Minibinder design against an HTH arsR-type domain-containing protein

The target is an HTH arsR-type domain-containing protein from unclassified Candidatus Nanohaloarchaea.

Target sequence: MRQQILETVEQNPGIHFRQVQRELGCSSTTLNHHISSLNVKERNFRGYRRFYLQDISEKMERPLAALNHNVRGIMLYQMQGGISQKELVENFDLSKSTVSSHVKVMREDGVIKEEREGRSKKLFPSESAWKALNGYASQILGGASEGFIEMWG

Starting binder sequence: QSESEKEFKLIIDFLTEVYKIVKKAKKEGKSFEELKELILELYREFQKEGGDVEPFEKFMENFFNQ

Structure prediction before any mutation:
Amino acid sequence: MRQQILETVEQNPGIHFRQVQRELGCSSTTLNHHISSLNVKERNFRGYRRFYLQDISEKMERPLAALNHNVRGIMLYQMQGGISQKELVENFDLSKSTVSSHVKVMREDGVIKEEREGRSKKLFPSESAWKALNGYASQILGGASEGFIEMWG
Amino acid sequence: QSESEKEFKLIIDFLTEVYKIVKKAKKEGKSFEELKELILELYREFQKEGGDVEPFEKFMENFFNQ
């Protein structure tokens, strides 16, 4: 069990507690017991318990958490050439308020930057988010399923 | 374009299509089993594009173990 937990966290930096449970098929009591004795970093970001191995720098923790969200991860990918909030509303078929909420979270987490291009404001990944996108692409796919299952309800 | 960039693009294209399928299927009131079939069909299409890599298999395993 302990080795499986370490491997899961290594392969999915920023993985949250519920997803670890599902991947390992264990109870919350069992998982909490083993985690308490393991050398993993735990963070609470927006009510989610997120896990990292010790080699993950603090600068990468919030970007990796953001990329483990199905919508925000895809939004960050689409921002590489600059995108407006209006374009995000159109691309994702989401309400303006829902897009604004995602953008707010990403801004507060430091994973996006905003630049004025003419009369419009364009959104881009921050340097740390860009590094996370390029360094952890396989983990993005492996961790994204939880977000879609939650979206389904 | 490097192999890493091709793989990354393929992964993100897959996630974009999954998002669209989940949103549409939920709006249409489909069952979770019907959703699984739609995702499996998409996965097979991406396998033909060189998507038969461990992260895709892991995604499918996690999704279908629900």
């Amino acid at each position: 069990m302990r080795q499986q937990i370490l491997e899961t966290v290594e392969q999915n930096p920023g993985i949250h507690f519920r997803q670890v449970q599902r991947e390992l098929g264990c109870s919350s009591t069992t998982l909490n017991h083993h985690i308490s004795s393991l050398n993993v970093k735990e963070r609470n970001f927006r009510g989610y318990r997120r896990f990292y191995l010790q080699d993950i720098s603090e600068k990468m923790e919030r970007p990796l958490a953001a990329l483990n969200h199905n919508v925000r991860g895809i939004m960050l990918y689409q921002m590489q050439g600059g995108i407006s909030q209006k374009e995000l509303v159109e691309n994702f078929d989401l309400s303006k308020s829902t897009v604004s909420s995602h953008v707010k979270v990403m801004r507060e987490d430091g994973v996006i930057k905003e630049e004025r291009e003419g009369r419009s404001k364009k959104l881009f990944p921050s340097e740390s988010a860009w590094k996370a996108l390029n360094g952890y692409a396989s983990q993005i796919l492996g961790g994204a399923s939880e977000g879609f299952i939650e979206m389904w309800g | 374009q490097s192999e890493s960039e091709k793989e990354f693009k393929l992964i993100i294209d897959f996630l974009t299509e999954v998002y669209k399928i989940v949103k549409k299927a939920k709006k249409e009131g489909k069952s979770f089993e019907e959703l699984k079939e739609l995702i499996l069909e998409l996965y097979r299409e991406f396998q033909k594009e060189g998507g038969d890599v461990e992260p895709f298999e892991k995604f499918m395993e996690n999704f279908f173990n629900q």

Every structure and outcome here is a computed prediction, and none comes from measurement.

Trial 1. V18->T and Y19->G alter the binder's first helix, where V18 rests on target F148 and Y19 lies against target V71, F92, F148 and M151. Once both are in the sequence, predicted affinity is lower, and the starting design stays. T18 still meets F148, but G19 only grazes it. Emptying a hydrophobic contact site is a plausible cost, though the polar threonine may contribute.

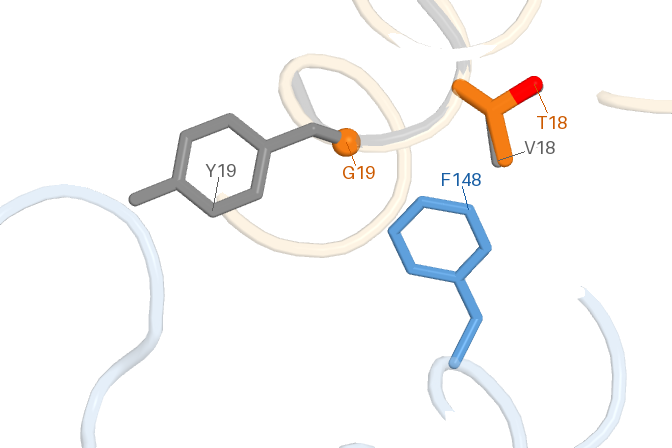
Y19->G and V18->T near target F148, with the old binder laid onto the new pose; old side chains are gray, new ones orange and target residues blue. The close-ups each come from a single predicted structure, whose polar contacts are dashed; only those that persist from model to model count as bonds in the text.

Trial 2. Y19->G is paired with N62->K in the third helix, where N62 brushes target E23, S145 and I149. This variant is predicted to bind more loosely and is dropped. The binder shifts, and K62 lies against target G142 and forms a salt bridge with E146. Both variants so far share G19, which suggests that glycine, with no side chain to pack or hydrogen-bond, is the liability.

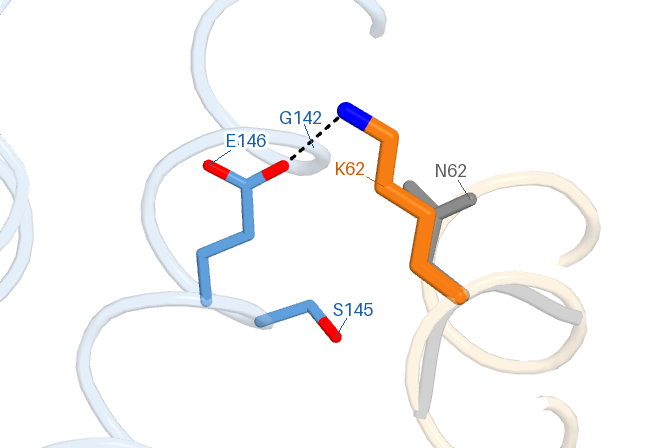
N62->K near target G142, S145 and E146, with the old binder laid onto the new pose.

Trial 3. L35->F changes a second-helix residue that touches target W152. Compared with the best design so far, its modelled binding is better, and F35 is carried forward. The contact with W152 remains, although binder K26 loses its hydrogen bond to that residue's backbone. A broad aromatic ring probably fits the tryptophan better than leucine does.

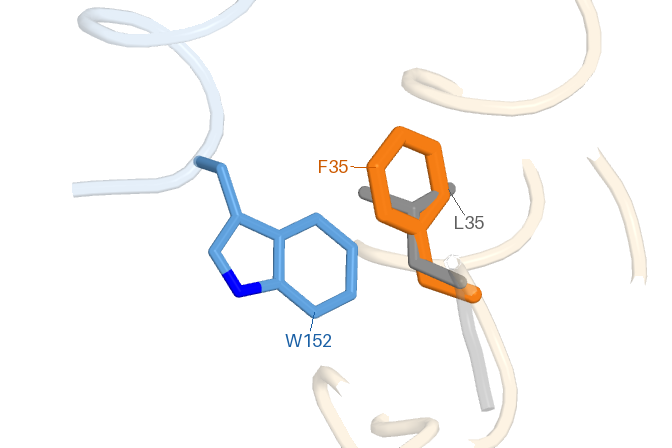
L35->F beside target W152, with the old binder laid onto the new pose.

Trial 4. F63->W enlarges a third-helix residue that sits against target F148 and I149. If the binder takes this on, its engagement is expected to be preserved, and F63 stays. W63 keeps I149 but loses F148, while binder K26 regains its hydrogen bond to target W152. The larger ring seems to fit without adding useful packing.

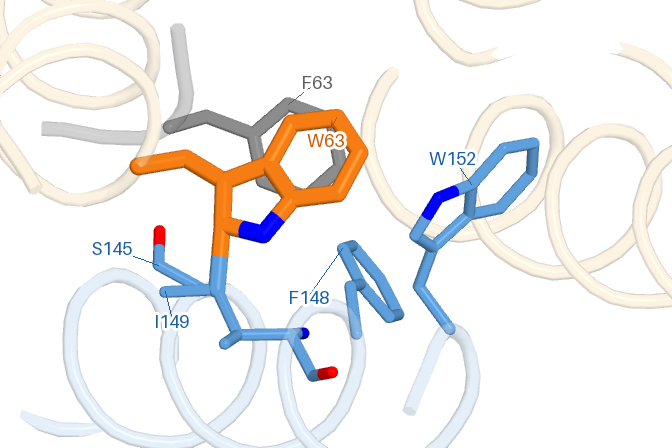
F63->W with target S145, F148, I149 and W152.

Trial 5. K26->L replaces a first-helix lysine that hydrogen-bonds to the backbone of target M151. With leucine there, predicted affinity is essentially unchanged, so K26 stays. L26 lies against target M151 and W152, and this hydrophobic contact may offset the lost bond.

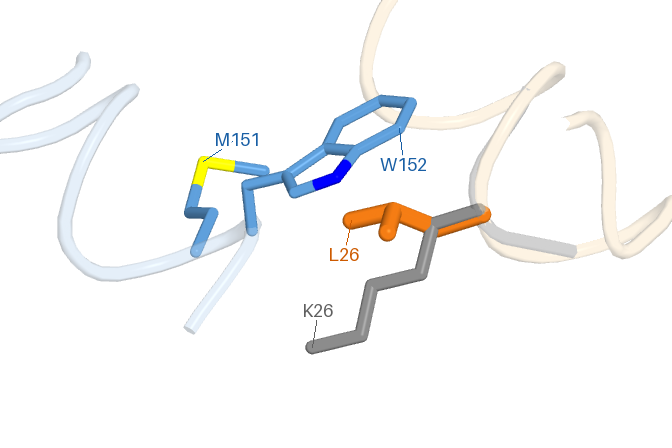
K26->L with target M151 and W152.

Trial 6. K30->E, F32->Y and P55->K come together. Loop residue K30 grazes target W152, second-helix F32 rests on it, and third-helix P55 lightly touches target L141. The variant is predicted to bind more loosely and is set aside. E30 and Y32 meet W152 much as before, K55 leans on L141, and binder Q66 loses target R22. Added polarity beside hydrophobic target residues may be unfavorable, but no single substitution can be blamed.

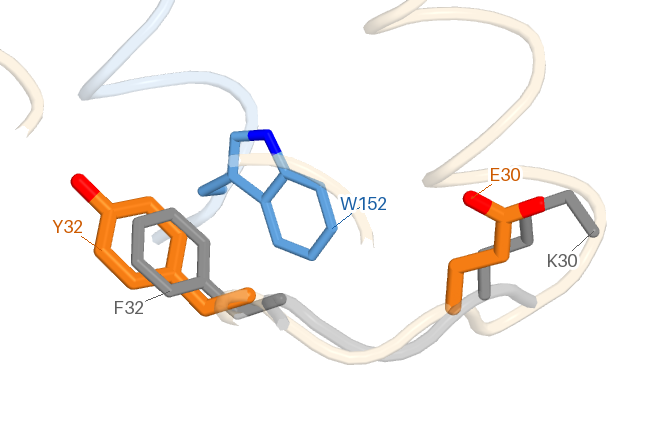
F32->Y and K30->E near target W152.

Trial 7. F8->M is combined with N62->K. In the first helix, F8 contacts target Y77, A137, S138 and L141, while N62 only brushes target S145 and I149. Computed binding is better than that of the best design so far, and both substitutions are kept. M8 settles against target Y77, A137 and I140, and K62 forms a salt bridge with target E23. Flexible methionine may fit the hydrophobic surface more easily, and lysine suits the nearby acidic residues, but their effects cannot be separated.

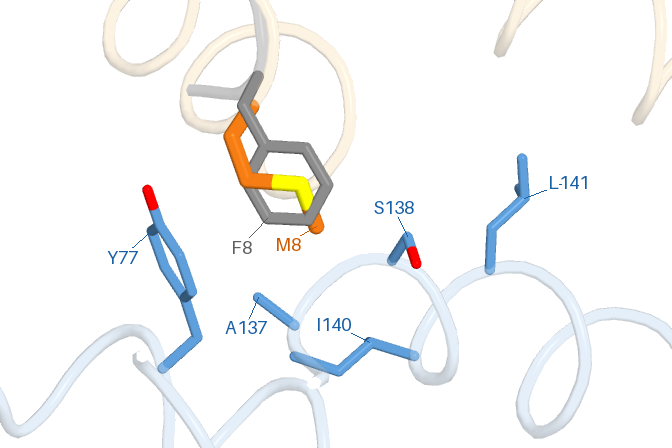
F8->M with target Y77, A137, S138, I140 and L141.

Trial 8. The substitutions are E3->L, Y19->S and V53->I. Loop residues E3 and V53 make no lasting target contact, whereas Y19 lies against target V71, F92, L94, F148 and M151. With all three, engagement is predicted to be enhanced, and all are carried forward. The binder shifts: S19 hydrogen-bonds to target Q78, L3 grazes target L133, N134 and A137, and binder M8 moves onto L133 and N134. I53 stays clear of the target. Position 19 therefore need not be large. Serine supplies a bond that glycine cannot, which may favor the new pose, although the gain belongs to the whole set.

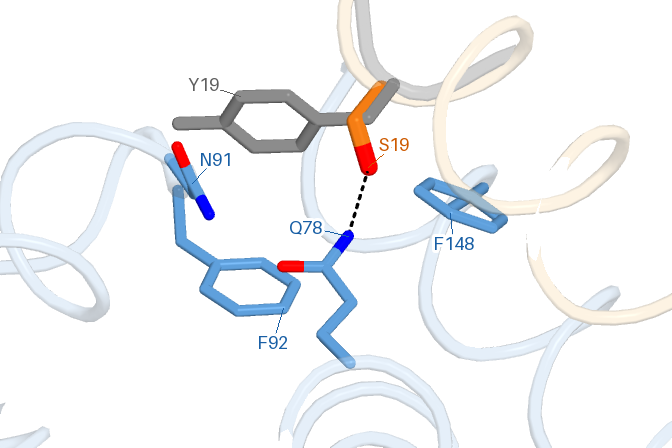
Y19->S with target Q78, N91, F92 and F148, with the old binder laid onto the new pose.

Trial 9. K26->R is paired with Q66->N. K26 now forms a salt bridge with target D93, bonds to the M151 backbone and rests on W152, while the binder's terminal Q66 touches target I149. With both in place, predicted affinity is lower, and neither is kept. R26 reproduces the lysine's contacts, but N66 loses I149 and binder E54 loses target S138. The shorter reach of asparagine is a possible cause, though it is not tested alone.

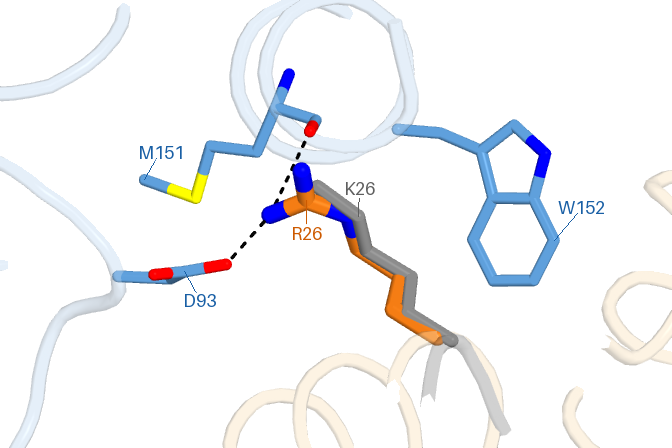
K26->R with target D93, M151 and W152.

Trial 10. L38->E changes a second-helix residue with no persistent target contact. The variant is expected to bind more loosely, so L38 stays. E38 makes no such contact either, leaving the interface contacts unable to explain the result. The leucine may support the binder's own helix packing, which a charge would disturb.

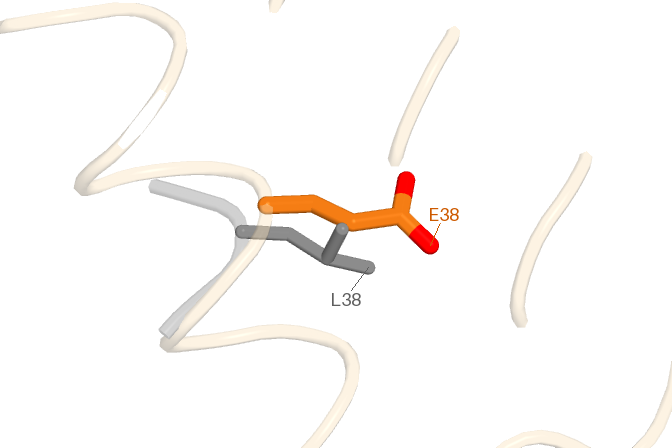
L38->E, with no target residue close enough to be drawn.

Trial 11. M8->A, E54->Y and F59->H are made together. M8 contacts target Y77, W130, L133 and N134. In the third helix, E54 touches target S138, and F59 lies against target L141, A144, S145 and F148, with a backbone hydrogen bond to S145. Modelled binding is far worse than that of the best design so far, and the variant is discarded. No reliable bound arrangement emerges, so new contacts cannot be assigned. Shrinking M8 and making F59 more polar could weaken hydrophobic anchors on separate helices, though Y54 may also contribute.

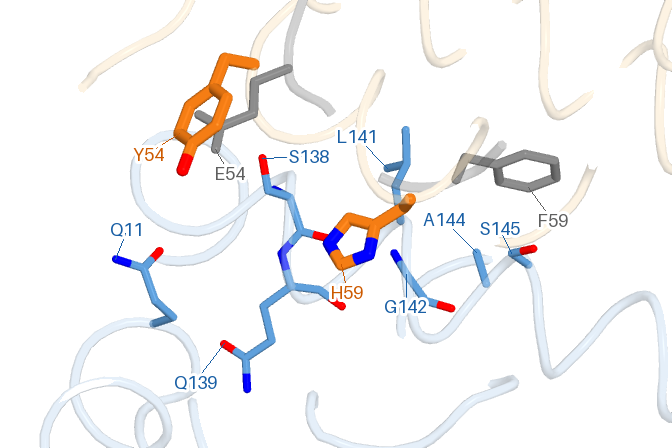
F59->H and E54->Y with target Q11, S138, Q139, L141, G142, A144 and S145, with the variant laid onto the earlier design's pose.

Trial 12. M8->L is combined with K62->N. M8 spans target Y77, W130, L133 and N134, and K62 touches target G142 and forms salt bridges with E23 and E146. Engagement is predicted to be severely impaired, so M8 and K62 remain. L8 retains only W130. N62 touches G142 and bonds to its backbone, but the salt bridges vanish, as do the backbone hydrogen bonds from binder F59 and F63 to target S145. Methionine's unbranched reach, lysine's charge, or both probably matter.

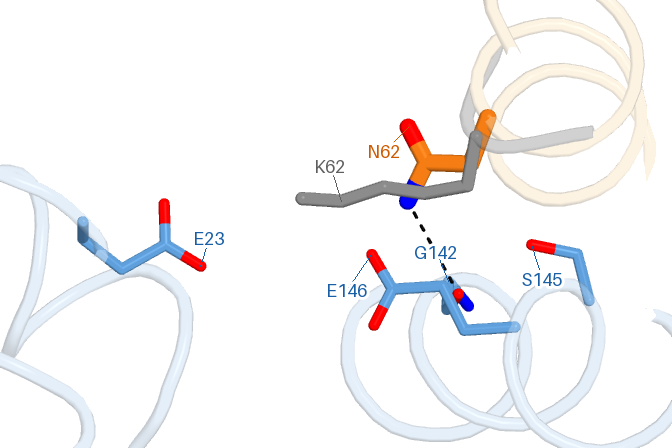
K62->N with target E23, G142, S145 and E146.

Trial 13. P55->A replaces a proline that now sits against target A137, S138 and L141. Once alanine is there, predicted affinity is lower, and P55 stays. A55 keeps A137 and L141, but both it and binder E54 lose target S138. The proline ring probably supplies close packing and may shape the start of the third helix.

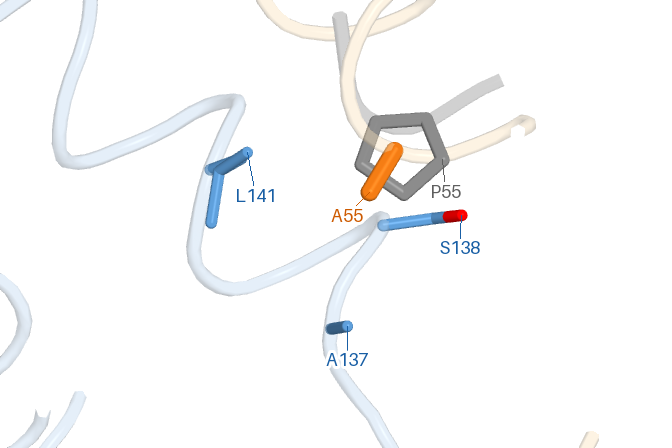
P55->A with target A137, S138 and L141.

Trial 14. I12->G removes a first-helix side chain that lies against target Y77 and Q80. The variant is predicted to bind more tightly and becomes the best design so far. G12 only skims target Y77, Q78 and Q80, but binder M8 gains packing and a backbone hydrogen bond with Q80, and binder T16 reaches Q78. Removing bulk apparently lets the helices approach more closely, outweighing glycine's usual cost to helix stability.

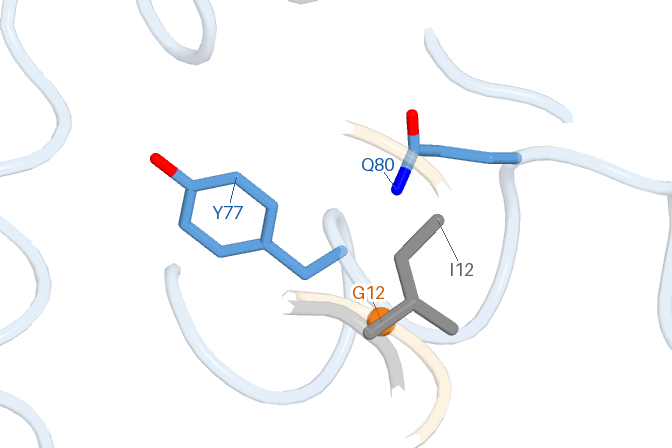
I12->G with target Y77 and Q80.

Trial 15. A25->L is paired with Q66->H. First-helix A25 touches target W152, and Q66 touches target I149. Computed binding is about equal to that of the best design so far, and neither substitution is adopted. L25 and H66 keep the same partners, suggesting that these sites accept more bulk without benefiting.

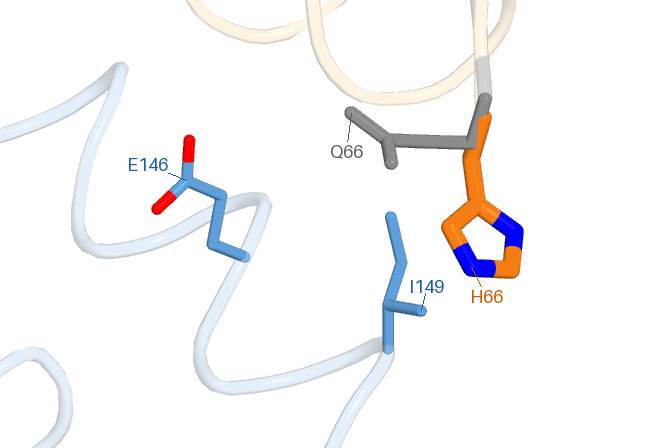
Q66->H with target E146 and I149.

Trial 16. Q1->F changes the binder's first residue, which brushes target N134, G135 and S138. Engagement is expected to be preserved, and Q1 stays. F1 finds no stable partner, so this end of the chain probably contributes little.

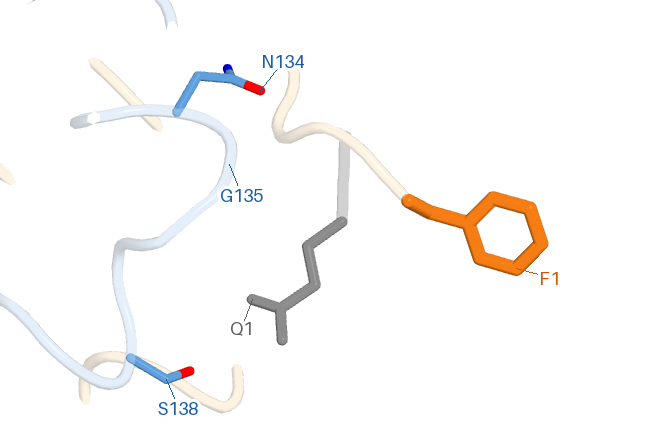
Q1->F with target N134, G135 and S138.

The best design overall comes from trial 14 and carries E3->L, F8->M, I12->G, Y19->S, L35->F, V53->I and N62->K. It is predicted to bind far better than the starting design, with a confidently modelled interface.

Final binder sequence: QSLSEKEMKLIGDFLTEVSKIVKKAKKEGKSFEEFKELILELYREFQKEGGDIEPFEKFMEKFFNQ

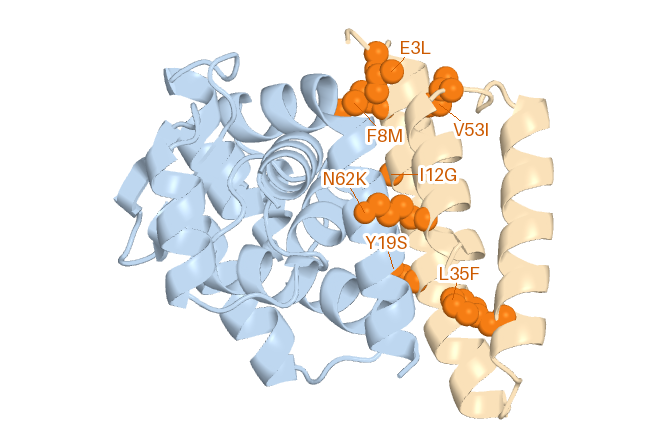
The whole final complex, with the target pale blue, the binder pale orange and side chains that differ from the start as orange spheres.

The predictions favor a binder that covers the target's hydrophobic helical surface. Binder M8, I11 and L15 gather around target Y77, binder P55, F56 and F59 cover target L141, and binder V18, V22 and F59 meet target F148. Phenylalanines at binder positions 32 and 35 rest on target W152, with F63 against target I149. The support for F35 and P55 comes from single substitutions, while that for M8 and F59 comes from combined ones.

Near target Y77, Q78 and Q80, the models favor small side chains: glycine at binder position 12 and, in the shifted pose, a hydrogen-bonding serine at 19. Lysine at binder position 62 complements target E146, and K26 pairs with target D93, although leucine does as well at 26 in the earlier pose.

The predictions argue against a charge at binder position 38 and alanine at 55. With less certainty, they disfavor glycine at 19, shorter side chains at 8, 62 and 66, and histidine at 59. Extra bulk at positions 1, 25 and 63 brings no predicted gain.